Mutations in a nanobody modelled against Fusobacterium RelE

The target is RelE, the toxin of a toxin-antitoxin addiction module from Fusobacterium. The site spans several strands, part of a helix and nearby loops, and mixes hydrophobic side chains with lysines and arginine.

Target sequence: MQEKTKIEIQYSTQVDKFFSKHPEIKKMFIENLKSLYASKEENRKKIDIKILKGISPKQYRMRIGDCRVIFNITRKKTKVYSIFVKKAGFRGDVYK

Starting nanobody sequence: EVQLVESGGGLVQAGGSLRLSCVASGIDASDLNVAWYRQPPGNERDWVATIVLRLIFYADSVKGRFTVSRDNAKNTLYLQMNSLEPEDTATYYCWDEDDKIWGQGTLVTVSS

Residues are numbered sequentially along each chain, not by an antibody scheme. All structures and binding outcomes are computer predictions, not measurements. Each round mutates the working design, the best binder so far, and is compared with it.

If Asp31 to Ser is applied in CDR1, predicted binding stays about level. Serine keeps the backbone hydrogen bonds to target Arg75 and Tyr81, and trades the salt bridge with Lys79 for a hydrogen bond to that residue's backbone. Binder Asp96 gains a salt bridge with target Arg75, which may compensate. The mutation is not kept.

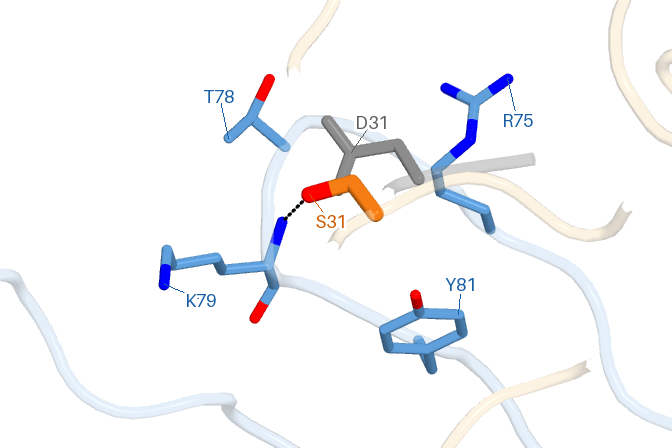
Asp31 to Ser beside target Arg75, Thr78, Lys79 and Tyr81, with the old side chain gray, the new one orange and target residues blue. Here and below, any dashes link polar atoms that lie close in one sampled model; the text goes by what most predictions agree on, which may be fewer bonds.

The binder carrying Asp98 to Leu in CDR3 is predicted to fall far below the working design. Aspartate lies against target Thr74 and Arg75 and hydrogen-bonds to the Arg75 backbone, whereas leucine only rests against Arg75. Binder Ile27 and Asp31 also lose contacts. A nonpolar side chain probably cannot replace this polar anchor, and Asp98 stays.

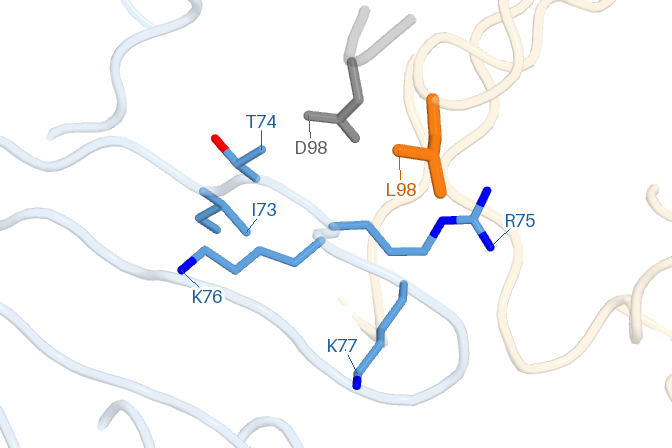
Asp98 to Leu beside target residues Ile73 to Lys77.

Applied to the next CDR3 position, Asp99 to Glu is predicted to be roughly neutral. The longer acid preserves the salt bridge with target Arg75, and binder Asp96 and Asp98 now pair with that arginine too. The extra pairings bring no evident advantage, and the working design is unchanged.

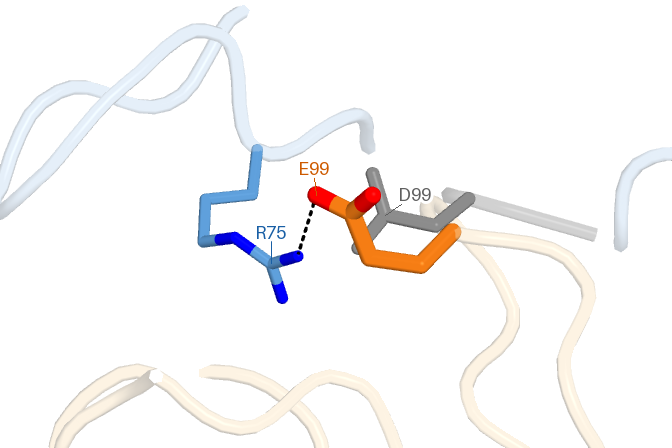
Asp99 to Glu beside target Arg75.

As for Phe57 to Leu in CDR2, the binder ends up with better predicted binding. Phenylalanine covers target Ile49, Lys50, Ile51 and Tyr60, and leucine retains all but Lys50 in this model. Binder Arg54 gains a backbone-to-backbone hydrogen bond with target Leu36, and binder Leu55 reaches target Tyr60, although binder Thr50 and Val52 each lose a contact. The smaller side chain may let CDR2 settle more comfortably on this hydrophobic patch. Leu57 is carried forward.

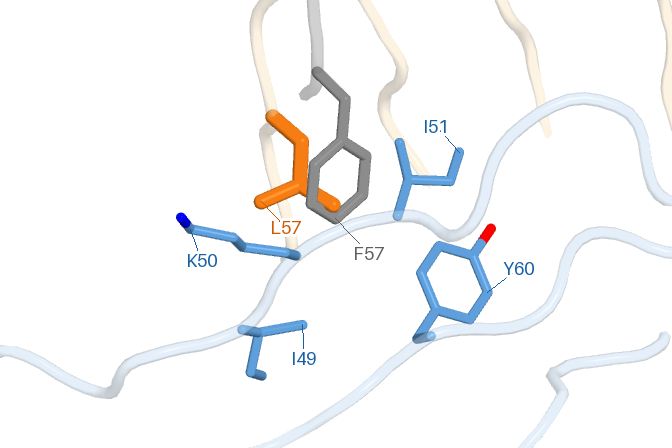
Phe57 to Leu beside target Ile49, Lys50, Ile51 and Tyr60.

In CDR3, Glu97 to Ile leaves predicted binding essentially unaltered. Glutamate touches target Lys58 and hydrogen-bonds to its backbone, while isoleucine keeps only the packing. Binder Asp98 gains a salt bridge with target Arg75 but leaves Thr74. The lost hydrogen bond appears dispensable or offset, and Glu97 remains.

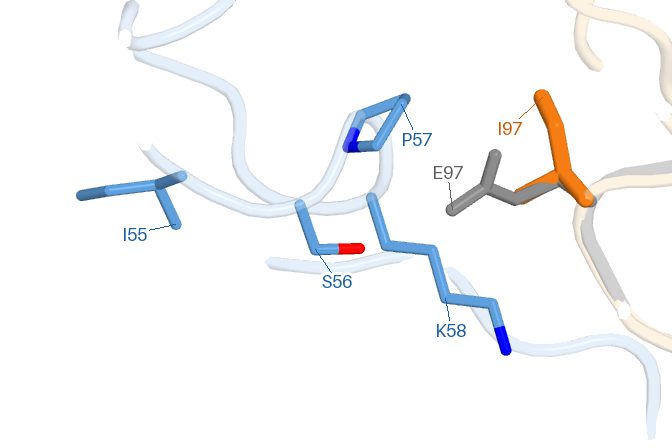
Glu97 to Ile beside target Ile55, Ser56, Pro57 and Lys58.

With Asp31 to Asn in CDR1, binding is expected to stay about flat. The neutral amide gives up every contact with target Lys79, including the salt bridge, but the backbone still bonds to Arg75 and Tyr81. As with serine, this suggests that the main chain matters more here than the charge. Asp31 is retained.

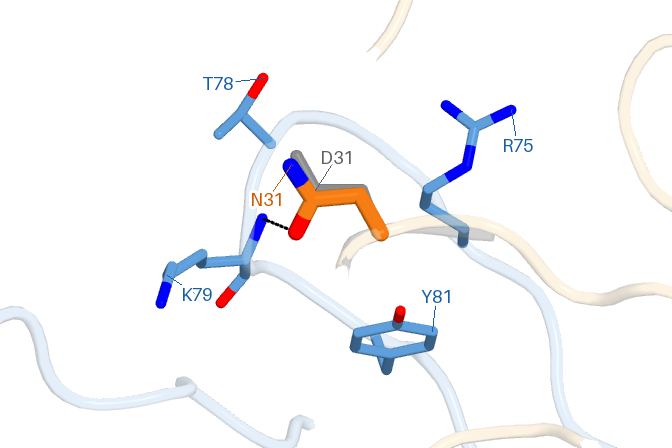
Asp31 to Asn beside target Arg75, Thr78, Lys79 and Tyr81.

A binder with Arg54 to Thr in CDR2 underperforms the working design in the prediction. Arginine lies along target Leu36, Tyr37 and Ser39 and hydrogen-bonds to the Ser39 backbone. Threonine holds on to Leu36 and gains a backbone hydrogen bond to target Arg44, but no longer reaches Tyr37 or Ser39. Reduced coverage of this stretch is a plausible cause, and the mutation is dropped.

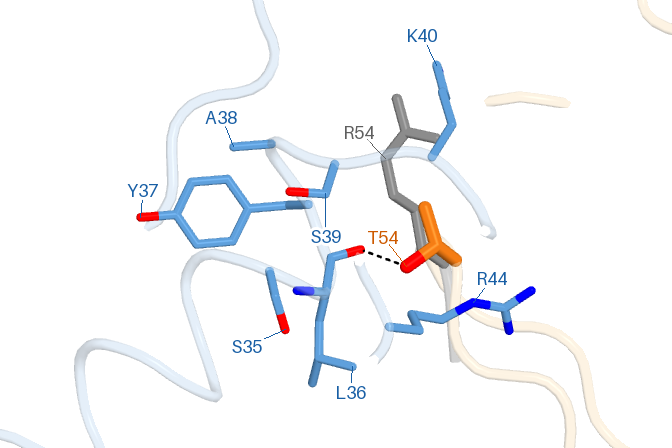
Arg54 to Thr beside target Ser35 to Lys40 and Arg44.

Introduced in CDR1, Ala35 to Gln is predicted to benefit binding. Alanine only grazes target Lys58, whereas glutamine is long enough to pack against it, and binder Thr50 gains contact with target Tyr60. Glutamine probably fills spare room while remaining polar enough to sit beside a lysine. Gln35 joins the working design.

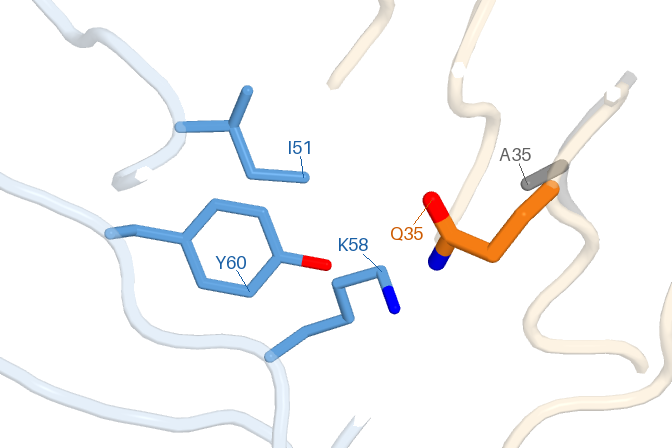
Ala35 to Gln beside target Ile51, Lys58 and Tyr60.

For Asp99 to Pro in CDR3, the result is weaker predicted binding. The salt bridge with target Arg75 gives way to a glancing contact, and binder Asp31 loses its salt bridge with target Lys79. Proline also restricts the backbone and has no amide hydrogen, which may disturb the loop next to binder Asp98. The mutation is set aside.

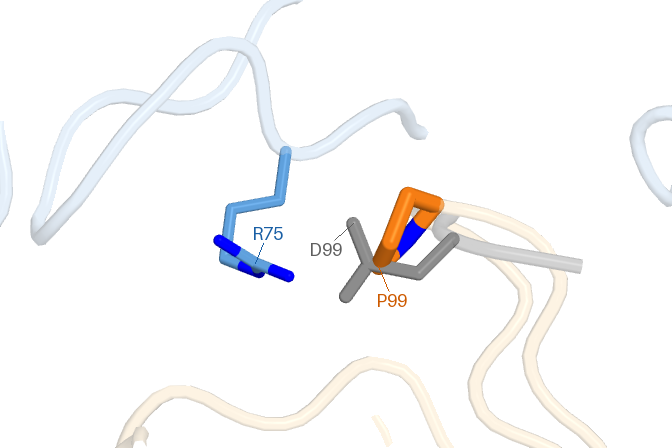
Asp99 to Pro beside target Arg75.

Together, Asp31 to Ser, Leu57 to His and Glu97 to Val, one in each CDR, sharply reduce predicted binding. The model cannot place this variant reliably, so its contacts are unknown. Ser31 alone and a similar hydrophobic residue at 97 are tolerated in earlier rounds. That casts suspicion on the polar histidine, which replaces a leucine facing target Ile49, Ile51 and Tyr60, but no variant isolates it. None of the three is kept.

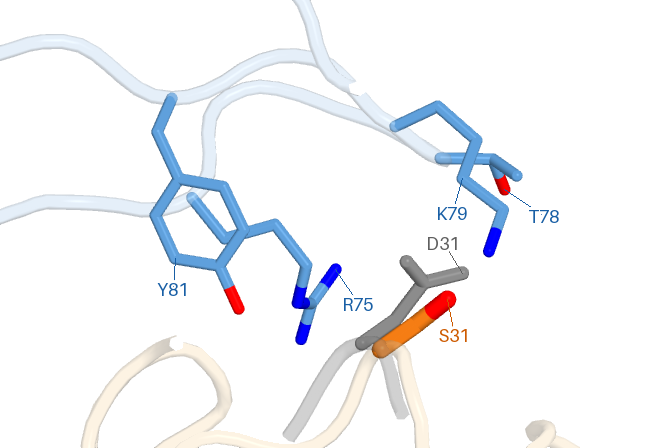
Asp31 to Ser, with the variant laid onto the earlier design's pose, beside target Arg75, Thr78, Lys79 and Tyr81.

If Leu53 to Tyr is made in CDR2, predicted binding drops steeply. Leucine sits against target Ile7 and Tyr81. Tyrosine keeps Tyr81 but exchanges Ile7 for target Thr5 and Tyr37, and the neighbouring binder Arg54 loses its backbone bond with target Leu36. The ring seems to fit this hydrophobic spot poorly and to displace the loop. Leu53 stays.

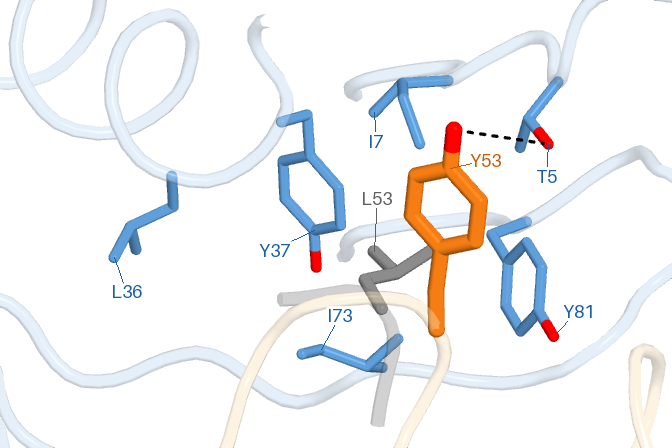
Leu53 to Tyr beside target Thr5, Ile7, Leu36, Tyr37, Ile73 and Tyr81.

The variant combining Leu32 to Ile and Val34 to Ala in CDR1 with Asp99 to Gln in CDR3 is predicted to outperform the working design. Position 32 goes from skimming target Tyr81 to forming a backbone hydrogen bond with it. Position 34 has no stable target contact before or after, and Gln99 gives up the salt bridge with target Arg75. Binder Asp31 switches its own salt bridge from target Lys79 to Arg75. A repositioned CDR1 may explain the gain, though no single mutation can be credited. All three are carried forward.

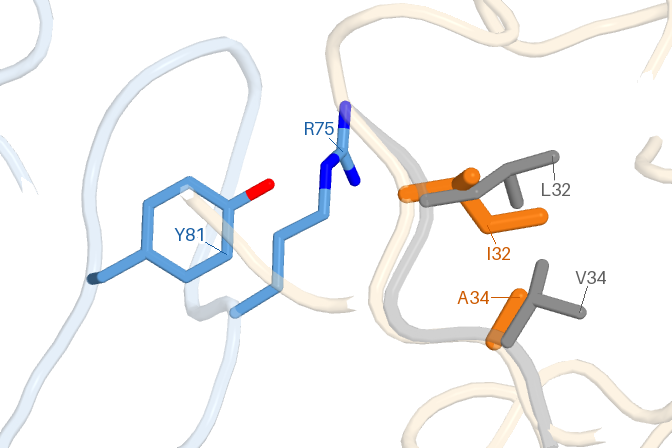
Leu32 to Ile and Val34 to Ala, with target Arg75 and Tyr81.

Applied jointly in CDR2, Leu53 to Ser, Arg54 to Trp and Leu55 to Ala are predicted to be highly detrimental. Ser53 hydrogen-bonds to target Thr5 but loses Ile7. Trp54 makes only marginal contacts and lacks arginine's bonds to target Leu36 and Ser39, while Ala55 no longer reaches target Ile49 or Tyr60. The binder shifts its pose, and new polar contacts elsewhere apparently do not make up for the lost packing. The individual effects cannot be separated, and the set is discarded.

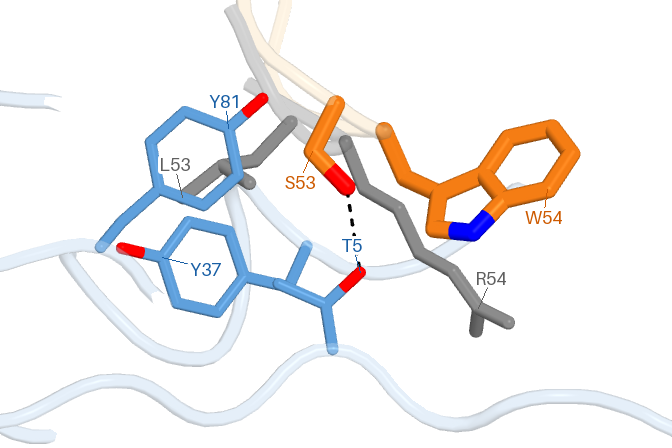
Arg54 to Trp and Leu53 to Ser, with the old binder laid onto the new pose, beside target Thr5, Tyr37 and Tyr81.

As for Gln99 to Glu in CDR3, predicted binding ends up much as before. Glutamine has no lasting target contact, and glutamate merely brushes target Arg75, while binder Ile32 loses its bond to target Tyr81. Restoring the negative charge appears to offer little, so Gln99 remains.

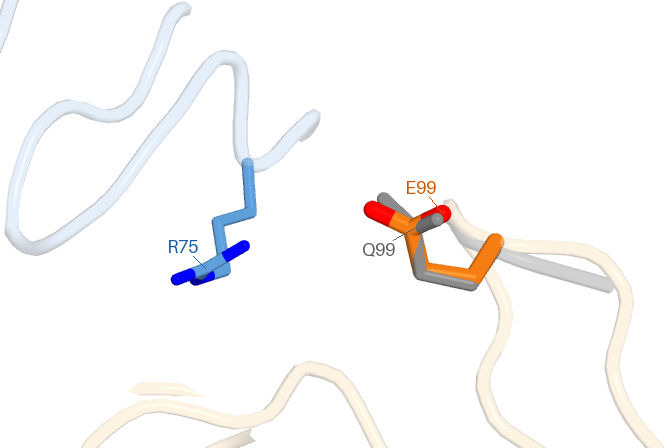
Gln99 to Glu beside target Arg75.

In CDR2, Arg54 to Tyr does not appreciably alter predicted binding. Tyrosine loses the hydrogen bond to target Ser39, but keeps the backbone bond with Leu36 and lies along the whole stretch from Leu36 to Ser39. Set against the threonine result, this suggests that coverage matters more than positive charge. The working design keeps Arg54.

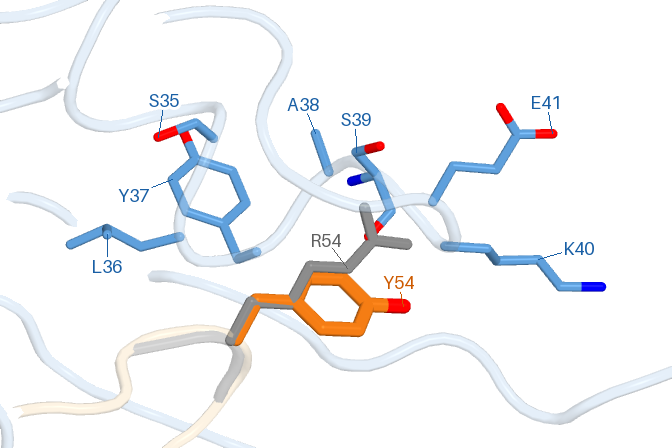
Arg54 to Tyr beside target residues Ser35 to Glu41.

If Asp31 to His in CDR1 is combined with Val52 to Ile and Leu57 to Ile in CDR2, binding is expected to fall sharply. His31 loses both the salt bridge and the backbone bond to target Arg75, and binder Ile32 loses its bond to target Tyr81. Ile52 touches target Ile73 and Tyr81 just as valine does, while Ile57 keeps target Ile49 and Tyr60 but loses Lys50 and Ile51. The cost could arise at either 31 or 57, or from the combination, and none is adopted.

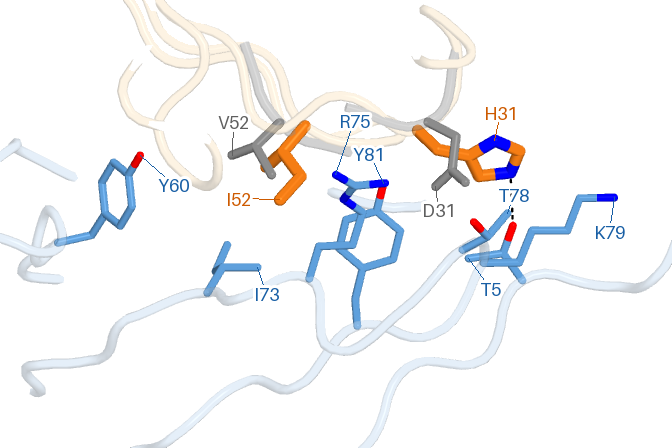
Asp31 to His and Val52 to Ile, with target Tyr60, Ile73, Arg75, Lys79 and Tyr81.

The best design overall is the one from round 12, carrying Leu32 to Ile, Val34 to Ala, Ala35 to Gln, Phe57 to Leu and Asp99 to Gln. It is predicted to bind far better than the starting nanobody, and its interface is modelled with confidence.

Final sequence: EVQLVESGGGLVQAGGSLRLSCVASGIDASDINAQWYRQPPGNERDWVATIVLRLILYADSVKGRFTVSRDNAKNTLYLQMNSLEPEDTATYYCWDEDQKIWGQGTLVTVSS

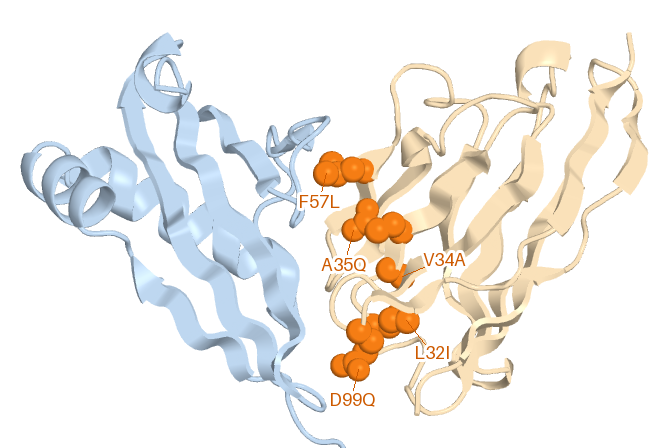
The final complex, with the target pale blue, the binder pale orange and side chains that differ from the start as orange spheres.

The predictions favor a binder that covers the target's hydrophobic surface with medium-sized aliphatic side chains from CDR2: Val52 and Leu53 over target Ile7, Ile73 and Tyr81, and Leu55 and Leu57 over target Leu36, Ile49, Ile51 and Tyr60. Binder position 54 does best with arginine or tyrosine, which reach target Ser39 while keeping the backbone bond to Leu36. Binder Gln35 supplies useful packing against target Lys58.

Around target Arg75 and Tyr81, the predictions favor hydrogen bonds involving the backbone, made by binder Asp98, Ile32 and a small polar residue at 31. Charge seems optional at binder positions 31, 97 and 99. They disfavor leucine at 98, proline at 99, tyrosine at 53 and threonine at 54. Combinations that strip the CDR2 leucines or put histidine or isoleucine at 57 are also best avoided, although those mutations are never tested alone.